The target is a HigA2-like helix-turn-helix domain-containing protein from Comamonadaceae.

Target sequence: MAASSPTVHERARKTQMTILRALQEPGRQVALATSMGISESTVSRLKNDQLEQFSELLAHLGLKVVNQEMQCFPPDQIQALLTLSKVHLASIERPDQLVWE

Starting antibody Fv, with VH and VL each numbered sequentially: VH: DVQLQESGPSLVKPSQTLSLTCSVTGDSSTSGFWSWIRKFPGNRLEYMGYVLLGGRIYYNPSLKSRISITRDTSKNQYYLDLNSVTTEDTATYYCANGLYGYWGQGTLVTVSA VL: DIVLTQSPATLSVTPGNSVSLSCRASQSVDNELHWYQQKSHESPRLLIKYATTLESGIPSRFRGRGRGTRFRLSINSVETEDFGMYFCQQDDRDPFTFGGGTKLEIK

Predicted complex (target, then binder):
């Protein structure tokens, strides 16, 4: 059975959890409020009341959230790299690793 | 820190509904990814379902027609109902906060005539 | 459902020696693989999150590695408090699933 693509729900869940993990660091919500020029209670309302629906919106639009340091490449550019690398890779496990970094 | 405590009956008769409450205390009671998990005799763990921060719920398809997860955010409580139980539902039931690593102590529920 | 296969089922070790536990997924779960320890009559305790990240308060003798379908948990210089059950768990795909566990016991 081939691996299936993540569903819209799964992609939305992952987006929500990515953002929640970024917010769980001590002091991060205070720092975010300061940098955005809004109150901490507004950050909390964004998290509790809106994050889930926005994550669903992004998933339905086919968009995902990645760390700023990651680069996005066109799929055909990635496919070209995989094709060139096949001669040097011994195992099927390596192609799925290239998708993630 | 977050603390979780399961409560409910320890004995349920077949065909009845198993009802459990997870009481949550601590500074992250409104955040996240709250789950119900059970451990059968023989060390098999099953993820029953979860509720996301905004209230979206997922149920394991193996339980979907029988399971209900609800919450009361004003009381910081999460509820599990499992309908039409059989002896195969005998297990230790846990609530957990997903990726934060907080688990309740667990409650053994025996389903017996 | 993603099946997580843990091996060995039981691992006997003399304290002071090092061990490595395996978890293989039936399809890629990327880095969404977590390790738990459960001792008798206790709740599971999170050791490693996202395949490699040590949970706060967990001794540095625990180390996780892997990505995709193959994951390992290493314990350097096993201590007597380390004996018990170890489970891997994935939350990449619904439903979330656990491995069958590895029992770490004294030789």
């Amino acid at each position: 059975m081939a691996a299936s693509s993540p569903t819209v729900h799964e992609r939305a869940r992952k987006t929500q959890m990515t953002i929640l993990r970024a917010l769980q660091e001590p002091g991060r919500q205070v720092a975010l409020a300061t940098s955005m020029g809004i109150s901490e209670s507004t950050v909390s309302r964004l998290k509790n009341d809106q994050l889930e629906q926005f994550s669903e919106l992004l998933a339905h639009l086919g968009l995902k959230v990645v760390n700023q340091e990651m680069q996005c490449f066109p799929p055909d550019q990635i496919q070209a790299l995989l094709t060139l690398s096949k001669v040097h890779l011994a195992s099927i496990e390596r192609p799925d690793q290239l998708v993630w970094e | 820190d977050v603390q979780l405590q399961e409560s409910g009956p320890s004995l349920v008769k077949p065909s009845q509904t198993l009802s459990l409450t997870c009481s949550v205390t601590g500074d992250s009671s409104t955040s996240g990814f709250w789950s119900w998990i059970r451990k059968f005799p023989g060390n098999r763990l099953e993820y029953m379902g979860y509720v996301l921060l905004g209230g979206r719920i997922y149920y394991n398809p193996s339980l979907k027609s029988r399971i209900s997860i609800t919450r009361d955010t004003s009381k910081n409580q999460y509820y599990l109902d499992l309908n039409s139980v059989t002896t195969e539902d005998t297990a230790t039931y846990y609530c957990a906060n997903g990726l934060y690593g907080y688990w309740g102590q667990g409650t053994l529920v025996t389903v017996s005539a | 459902d993603i099946v997580l296969t843990q091996s060995p089922a039981t691992l006997s070790v003399t304290p002071g020696n090092s061990v490595s536990l395996s978890c293989r997924a039936s399809q890629s779960v990327d880095n969404e693989l977590h390790w738990y320890q459960q001792k008798s009559h206790e709740s599971p305790r999170l050791l490693i999150k996202y395949a490699t990240t040590l949970e706060s308060g967990i001794p540095s003798r625990f180390r996780g590695r892997g990505r995709g379908t193959r994951f390992r948990l290493s314990i350097n210089s096993v201590e007597t408090e380390d004996f018990g059950m170890y489970f891997c768990q994935q939350d990449d795909r619904d439903p979330f699933t656990f491995g069958g566990g590895t029992k770490l016991e004294i030789k």

Every structure and binding effect described here is computed, not measured.

The first design puts arginine in place of VH Leu52, methionine in place of VH Gly54 and glutamate in place of VL Asp94. It ranks lower than the starting Fv, which remains our template. Arg52 adds salt bridges to target Glu52 and Glu56 and a hydrogen bond to Gln16, Met54 rests against Glu52, and Glu94 repeats the aspartate's contacts. But VH Tyr50 loses its hydrogen bond to target Arg13, and VH Leu53 lets go of Gln16 and Lys47. The larger side chains may be displacing their neighbours in CDR-H2.

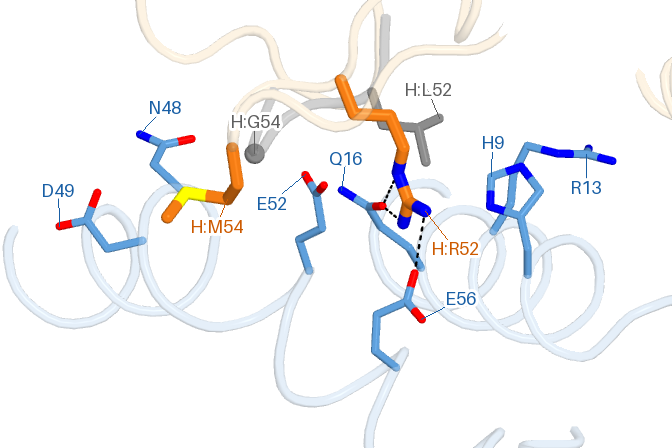
Arginine at VH 52 and methionine at VH 54 near target Arg13, Gln16, Glu52 and Glu56, with old side chains gray, new ones orange and target residues blue. Throughout, dashed lines are the polar contacts of just the one model drawn; a bond that most other predictions lack is treated as absent in the text.

Next come glutamate in place of VH Ser31, lysine in place of VL Ser28 and isoleucine in place of VL Phe96. Predicted binding is reduced. Glu31 gains a salt bridge to target Lys47, while position 28 stays out of contact. Ile96 lacks the phenylalanine's packing against target Arg13, and VL Asp92 loses its backbone hydrogen bond there. Aromatic rings pair well with arginine, so the missing ring is a plausible cause.

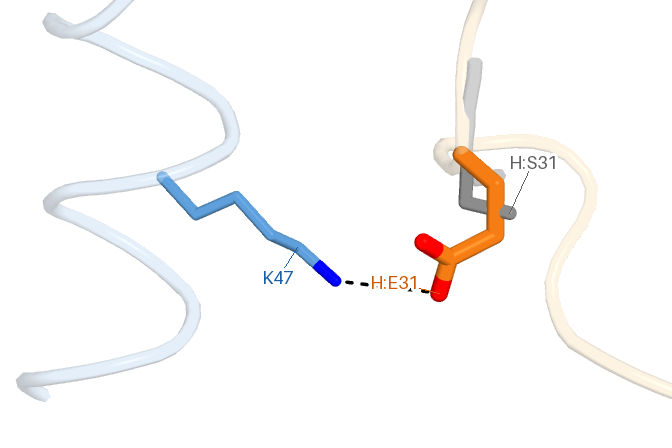
Glutamate at VH 31 with target Lys47.

Isoleucine in place of VH Leu53, on its own, gives a predicted gain. The leucine lies against target Leu20, Lys47 and Asn48, with a backbone hydrogen bond to Gln16. Isoleucine keeps all of this and also packs against Gln16. Branching nearer the backbone apparently suits this spot, and the design becomes the template.

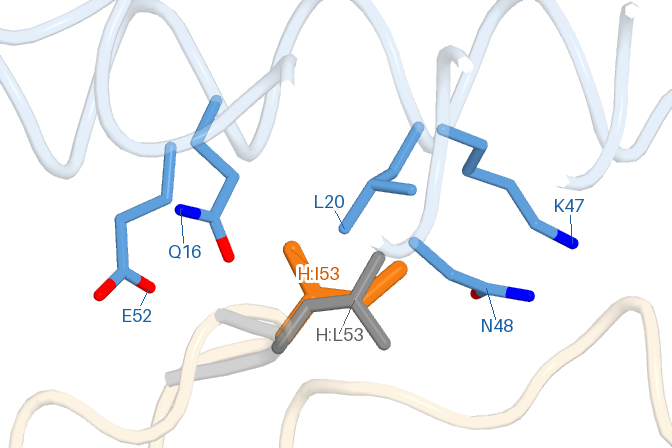
Isoleucine at VH 53 among target Gln16, Leu20, Lys47 and Asn48.

Now we have isoleucine in place of VH Ser29, with leucine back in place of VH Ile53. This design ranks far lower. Ser29 only grazes target Lys47, and Ile29 makes no lasting contact. Leu53 does not resume its original position: it leaves target Gln16, Lys47 and Asn48 for Leu51 and Glu52, keeping Leu20. Since leucine sat differently in the starting Fv, Ile29 may be helping to shift the loop.

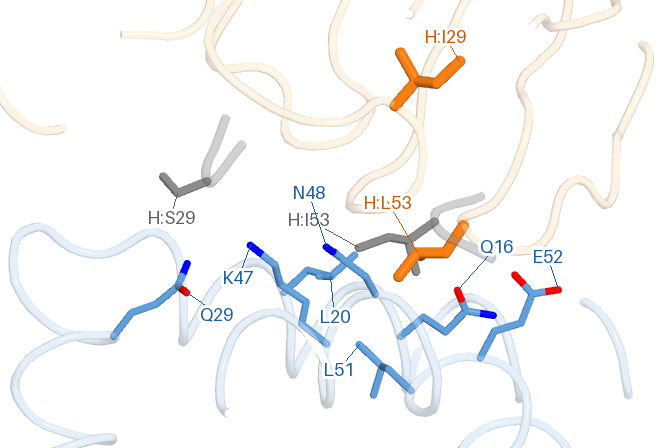
Leucine at VH 53 and isoleucine at VH 29, with target Gln16, Leu20, Lys47, Leu51 and Glu52.

With isoleucine in place of VH Leu52 and tryptophan in place of VL Phe96, the predicted loss is large. In the template both residues press against target Arg13, and Leu52 also touches Gln16. The variant cannot be placed reliably on the target, so we have no new contacts to read. The space around Arg13 may tolerate little reshaping.

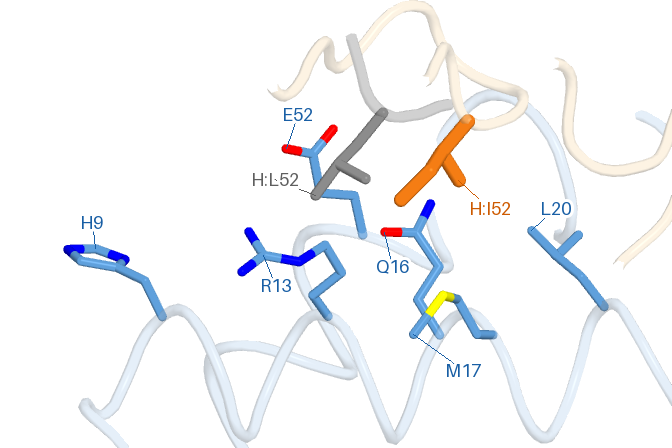
Isoleucine at VH 52, with target Arg13 and Gln16 among the residues drawn.

Valine in place of VH Ile53 makes a poorer predicted binder. It keeps the backbone hydrogen bond to target Gln16 and the contact with Asn48, but no longer packs against Gln16, Leu20 or Lys47. Valine branches like isoleucine and is a carbon shorter, so this position seems to need reach as well as shape.

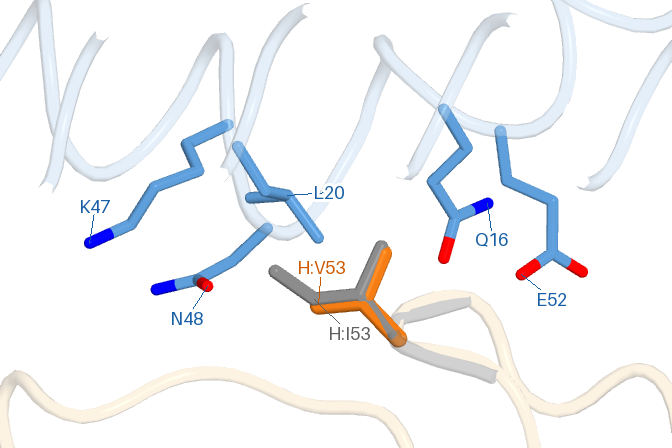
Valine at VH 53 with target Gln16, Leu20, Lys47 and Asn48.

Take valine in place of VH Phe33, serine in place of VH Arg56 and glutamine in place of VL Glu55. Predicted binding is essentially unchanged, and we keep the template. Valine touches target Met17 as phenylalanine does, and VH Leu99 gains contact with target Arg21. Ser56 gives up the salt bridge to target Glu56 and the packing on His9, but adds a hydrogen bond to Glu52. VL position 55 stays clear of the target. Small gains and losses may cancel.

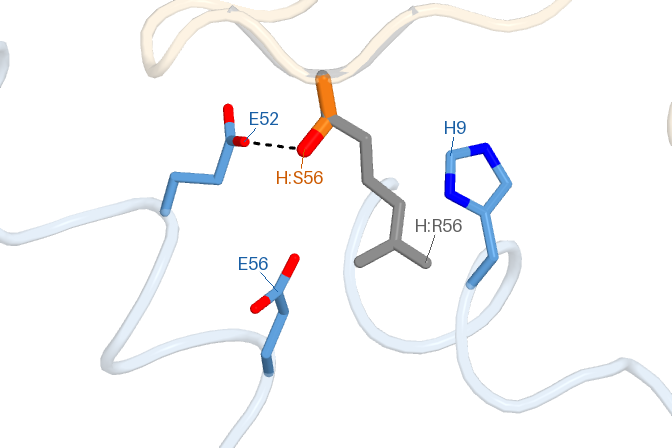
Serine at VH 56 with target His9, Glu52 and Glu56.

Lysine in place of VH Phe33, alone, ranks lower. Contact with target Met17 disappears, and VH Ile53 comes away from target Gln16 and Leu20. Methionine offers a nonpolar surface and Arg13 is nearby, so a positive charge is probably ill suited here.

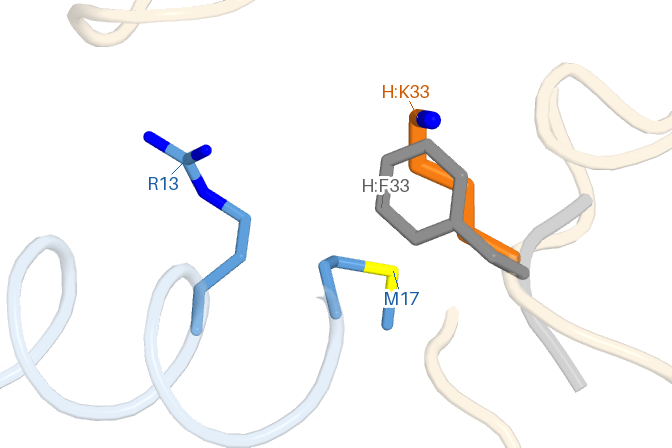
Lysine at VH 33 with target Arg13 and Met17.

The next design has leucine in place of VH Tyr50 and valine in place of VL Phe96, and predicted binding is greatly reduced. Tyr50 hydrogen-bonds to target His9 and Arg13, and both rings lie against that arginine. The replacements offer neither ring nor hydroxyl, and no dependable model of the complex emerges. This again points to the surroundings of Arg13, though we cannot divide the effect between the substitutions.

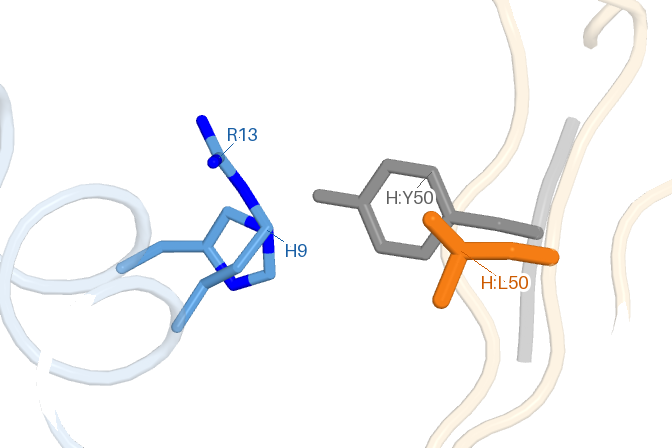
Leucine at VH 50, laid onto the template's pose, with target His9 and Arg13.

Isoleucine in place of VH Gly32, together with tyrosine in place of VL Glu32, brings a predicted loss. Ile32 reaches target Leu20 and Gln24, where glycine makes no steady contact, and Tyr32 lies against target Lys14 much as the glutamate does. Meanwhile VH Ile53 loses target Gln16 and Lys47. The added bulk may crowd Ile53, and removing a negative charge beside Lys14 could also cost something.

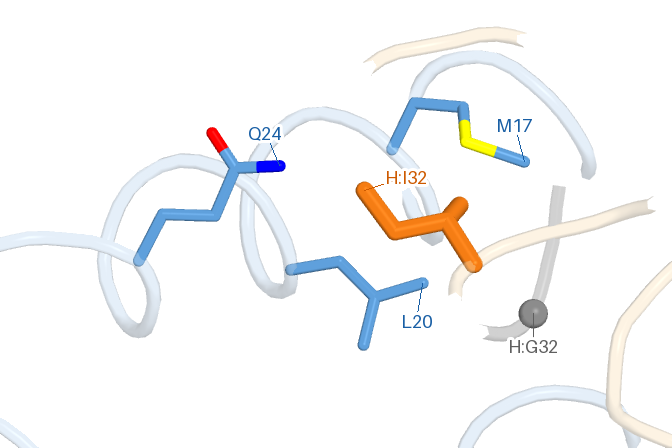
Isoleucine at VH 32 with target Met17, Leu20 and Gln24.

Now consider valine in place of VH Phe33, threonine in place of VH Ile57 and methionine in place of VH Gly98. This is a better predicted binder, and all three substitutions enter the template. Val33 retains target Met17, Thr57 just brushes target His9, and Met98, like the glycine, has no persistent contact. The clearer change is at VH Leu99, which now packs against target Arg21 and Gln24 and makes a backbone hydrogen bond to Gln24. The substitutions may let CDR-H3 settle along this helix, but none can be credited individually.

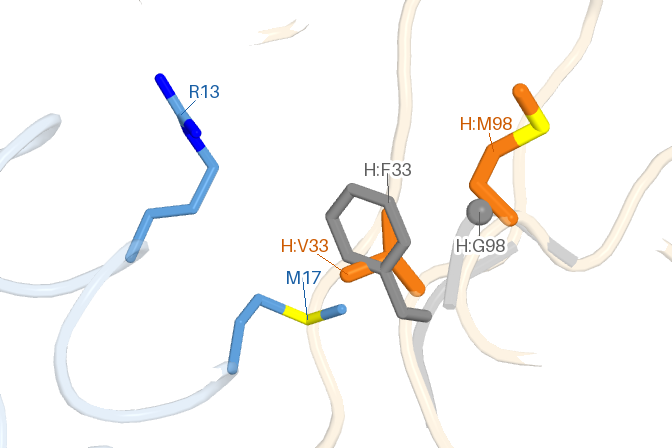
Valine at VH 33 and methionine at VH 98, with target Arg13 and Met17.

Glycine in place of VL Asp91 leaves the ranking about level, and the template stands. This residue holds target Arg13 through a backbone hydrogen bond, which glycine makes too. Neighbouring VL Asp92 loses its backbone bond to target Lys14, at no evident cost. The side chain at 91 appears dispensable.

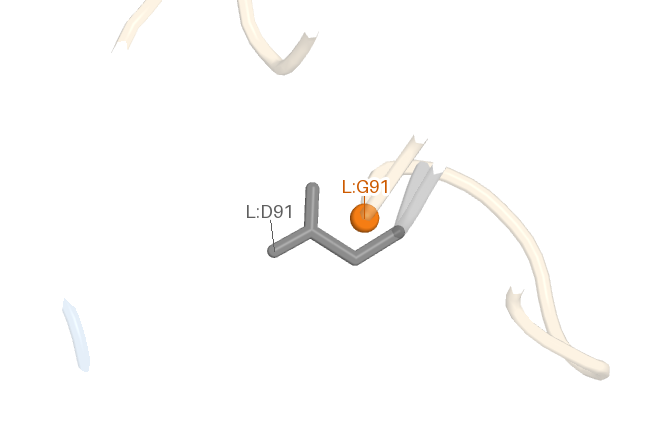
Glycine at VL 91, with no target residue near enough to draw.

Here we have glycine in place of VH Ser29, lysine in place of VH Gly55 and tyrosine in place of VH Arg56. The design ranks far lower. Gly29 skims target Asn48 instead of Lys47. Lys55 loses the glycine's backbone hydrogen bond to target Glu52, and Tyr56 keeps His9 and Glu52 but cannot form the salt bridge to Glu56. VH Leu52 and Ile53 also detach from target Arg13 and Gln16, respectively. An earlier design gave up that salt bridge with little net effect, so a distorted CDR-H2 turn seems the likelier explanation.

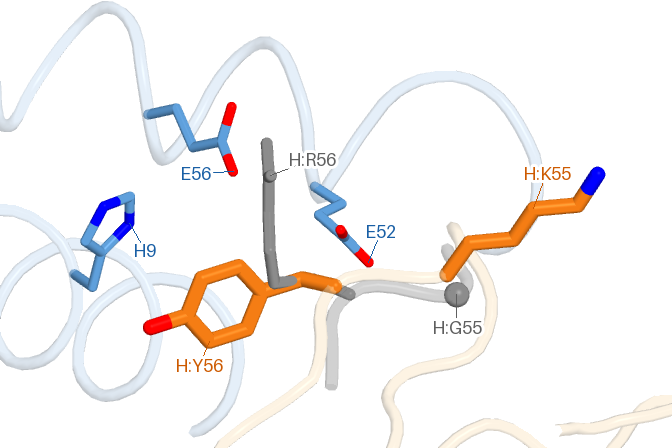
Lysine at VH 55 and tyrosine at VH 56, with target His9, Glu52 and Glu56.

With alanine in place of VH Gly54 and aspartate in place of VL Tyr50, predicted binding falls. Alanine keeps the backbone bond to target Glu52 and adds some packing there. Aspartate might seem a natural partner for target Arg21, yet it replaces neither the tyrosine's hydrogen bond nor its packing, perhaps because it is too short. VH Leu99 also loses target Gln24. Either substitution could contribute.

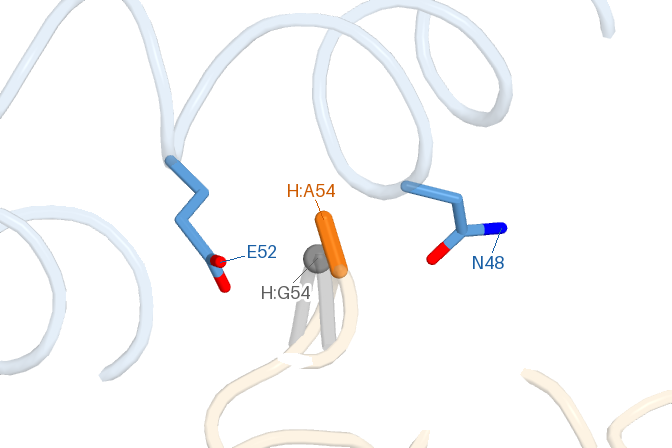
Alanine at VH 54 with target Asn48 and Glu52.

Serine in place of VH Gly32, combined with glycine in place of VL Asp91, improves predicted binding, and both are carried forward. Gly91 preserves the backbone bond to target Arg13. Gly32 lightly touches target Leu20 in the template and Ser32 has no stable contact, but VH Met98 now packs against target Met17. Because Gly91 alone was about neutral, the serine probably matters, by itself or in combination. Its own contacts do not explain the gain.

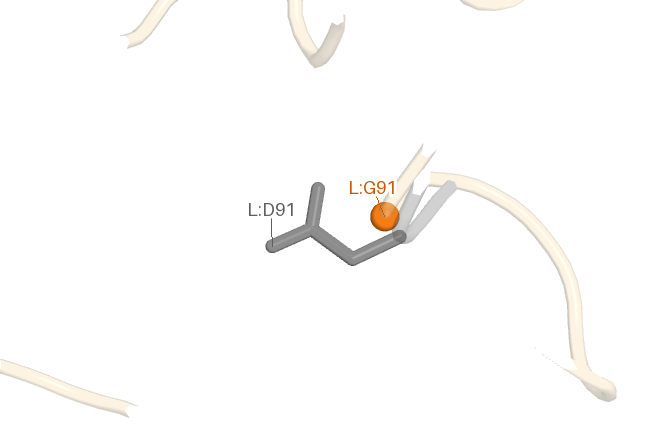
Glycine at VL 91, which has no target residue close enough to show.

That design is the best overall. It ranks far higher than the starting Fv and has a confidently modelled interface, carrying VH Ser32, Val33, Ile53, Thr57 and Met98, and VL Gly91.

Final sequence: VH: DVQLQESGPSLVKPSQTLSLTCSVTGDSSTSSVWSWIRKFPGNRLEYMGYVLIGGRTYYNPSLKSRISITRDTSKNQYYLDLNSVTTEDTATYYCANMLYGYWGQGTLVTVSA VL: DIVLTQSPATLSVTPGNSVSLSCRASQSVDNELHWYQQKSHESPRLLIKYATTLESGIPSRFRGRGRGTRFRLSINSVETEDFGMYFCQQGDRDPFTFGGGTKLEIK

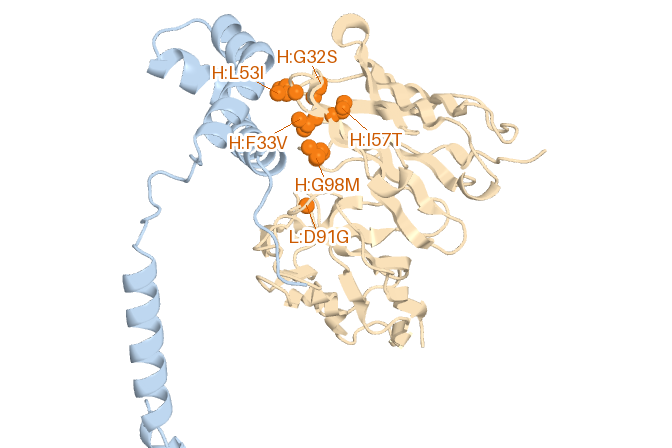
The whole final complex, with the target pale blue, the binder pale orange and side chains that differ from the start shown as orange spheres.

So what does this target want? The predictions favor enclosing target Arg13 with the rings of VH Tyr50 and VL Phe96, the nonpolar VH Leu52, and a salt bridge from VL Asp94. Alongside, the model pairs VL Asp92 with target Lys14 and VL Arg93 with target Glu10, though neither binder position was varied.

Along the target helix from Gln16 to Gln24, they favor well-fitted nonpolar side chains: isoleucine at VH 53 ahead of leucine or valine, and VH Val33, Met98 and Leu99 around target Met17. They also support keeping tyrosine at VL 50 against target Arg21, a small residue at VH 32, and glycines at VH 54 and 55, whose backbone meets target Glu52.

They argue against lysine at VH 33 and, less directly, against reshaping the residues around Arg13 or adding bulk in and beside CDR-H2. Above all, they discourage adding a salt bridge or a new patch of packing at the expense of contacts already in place.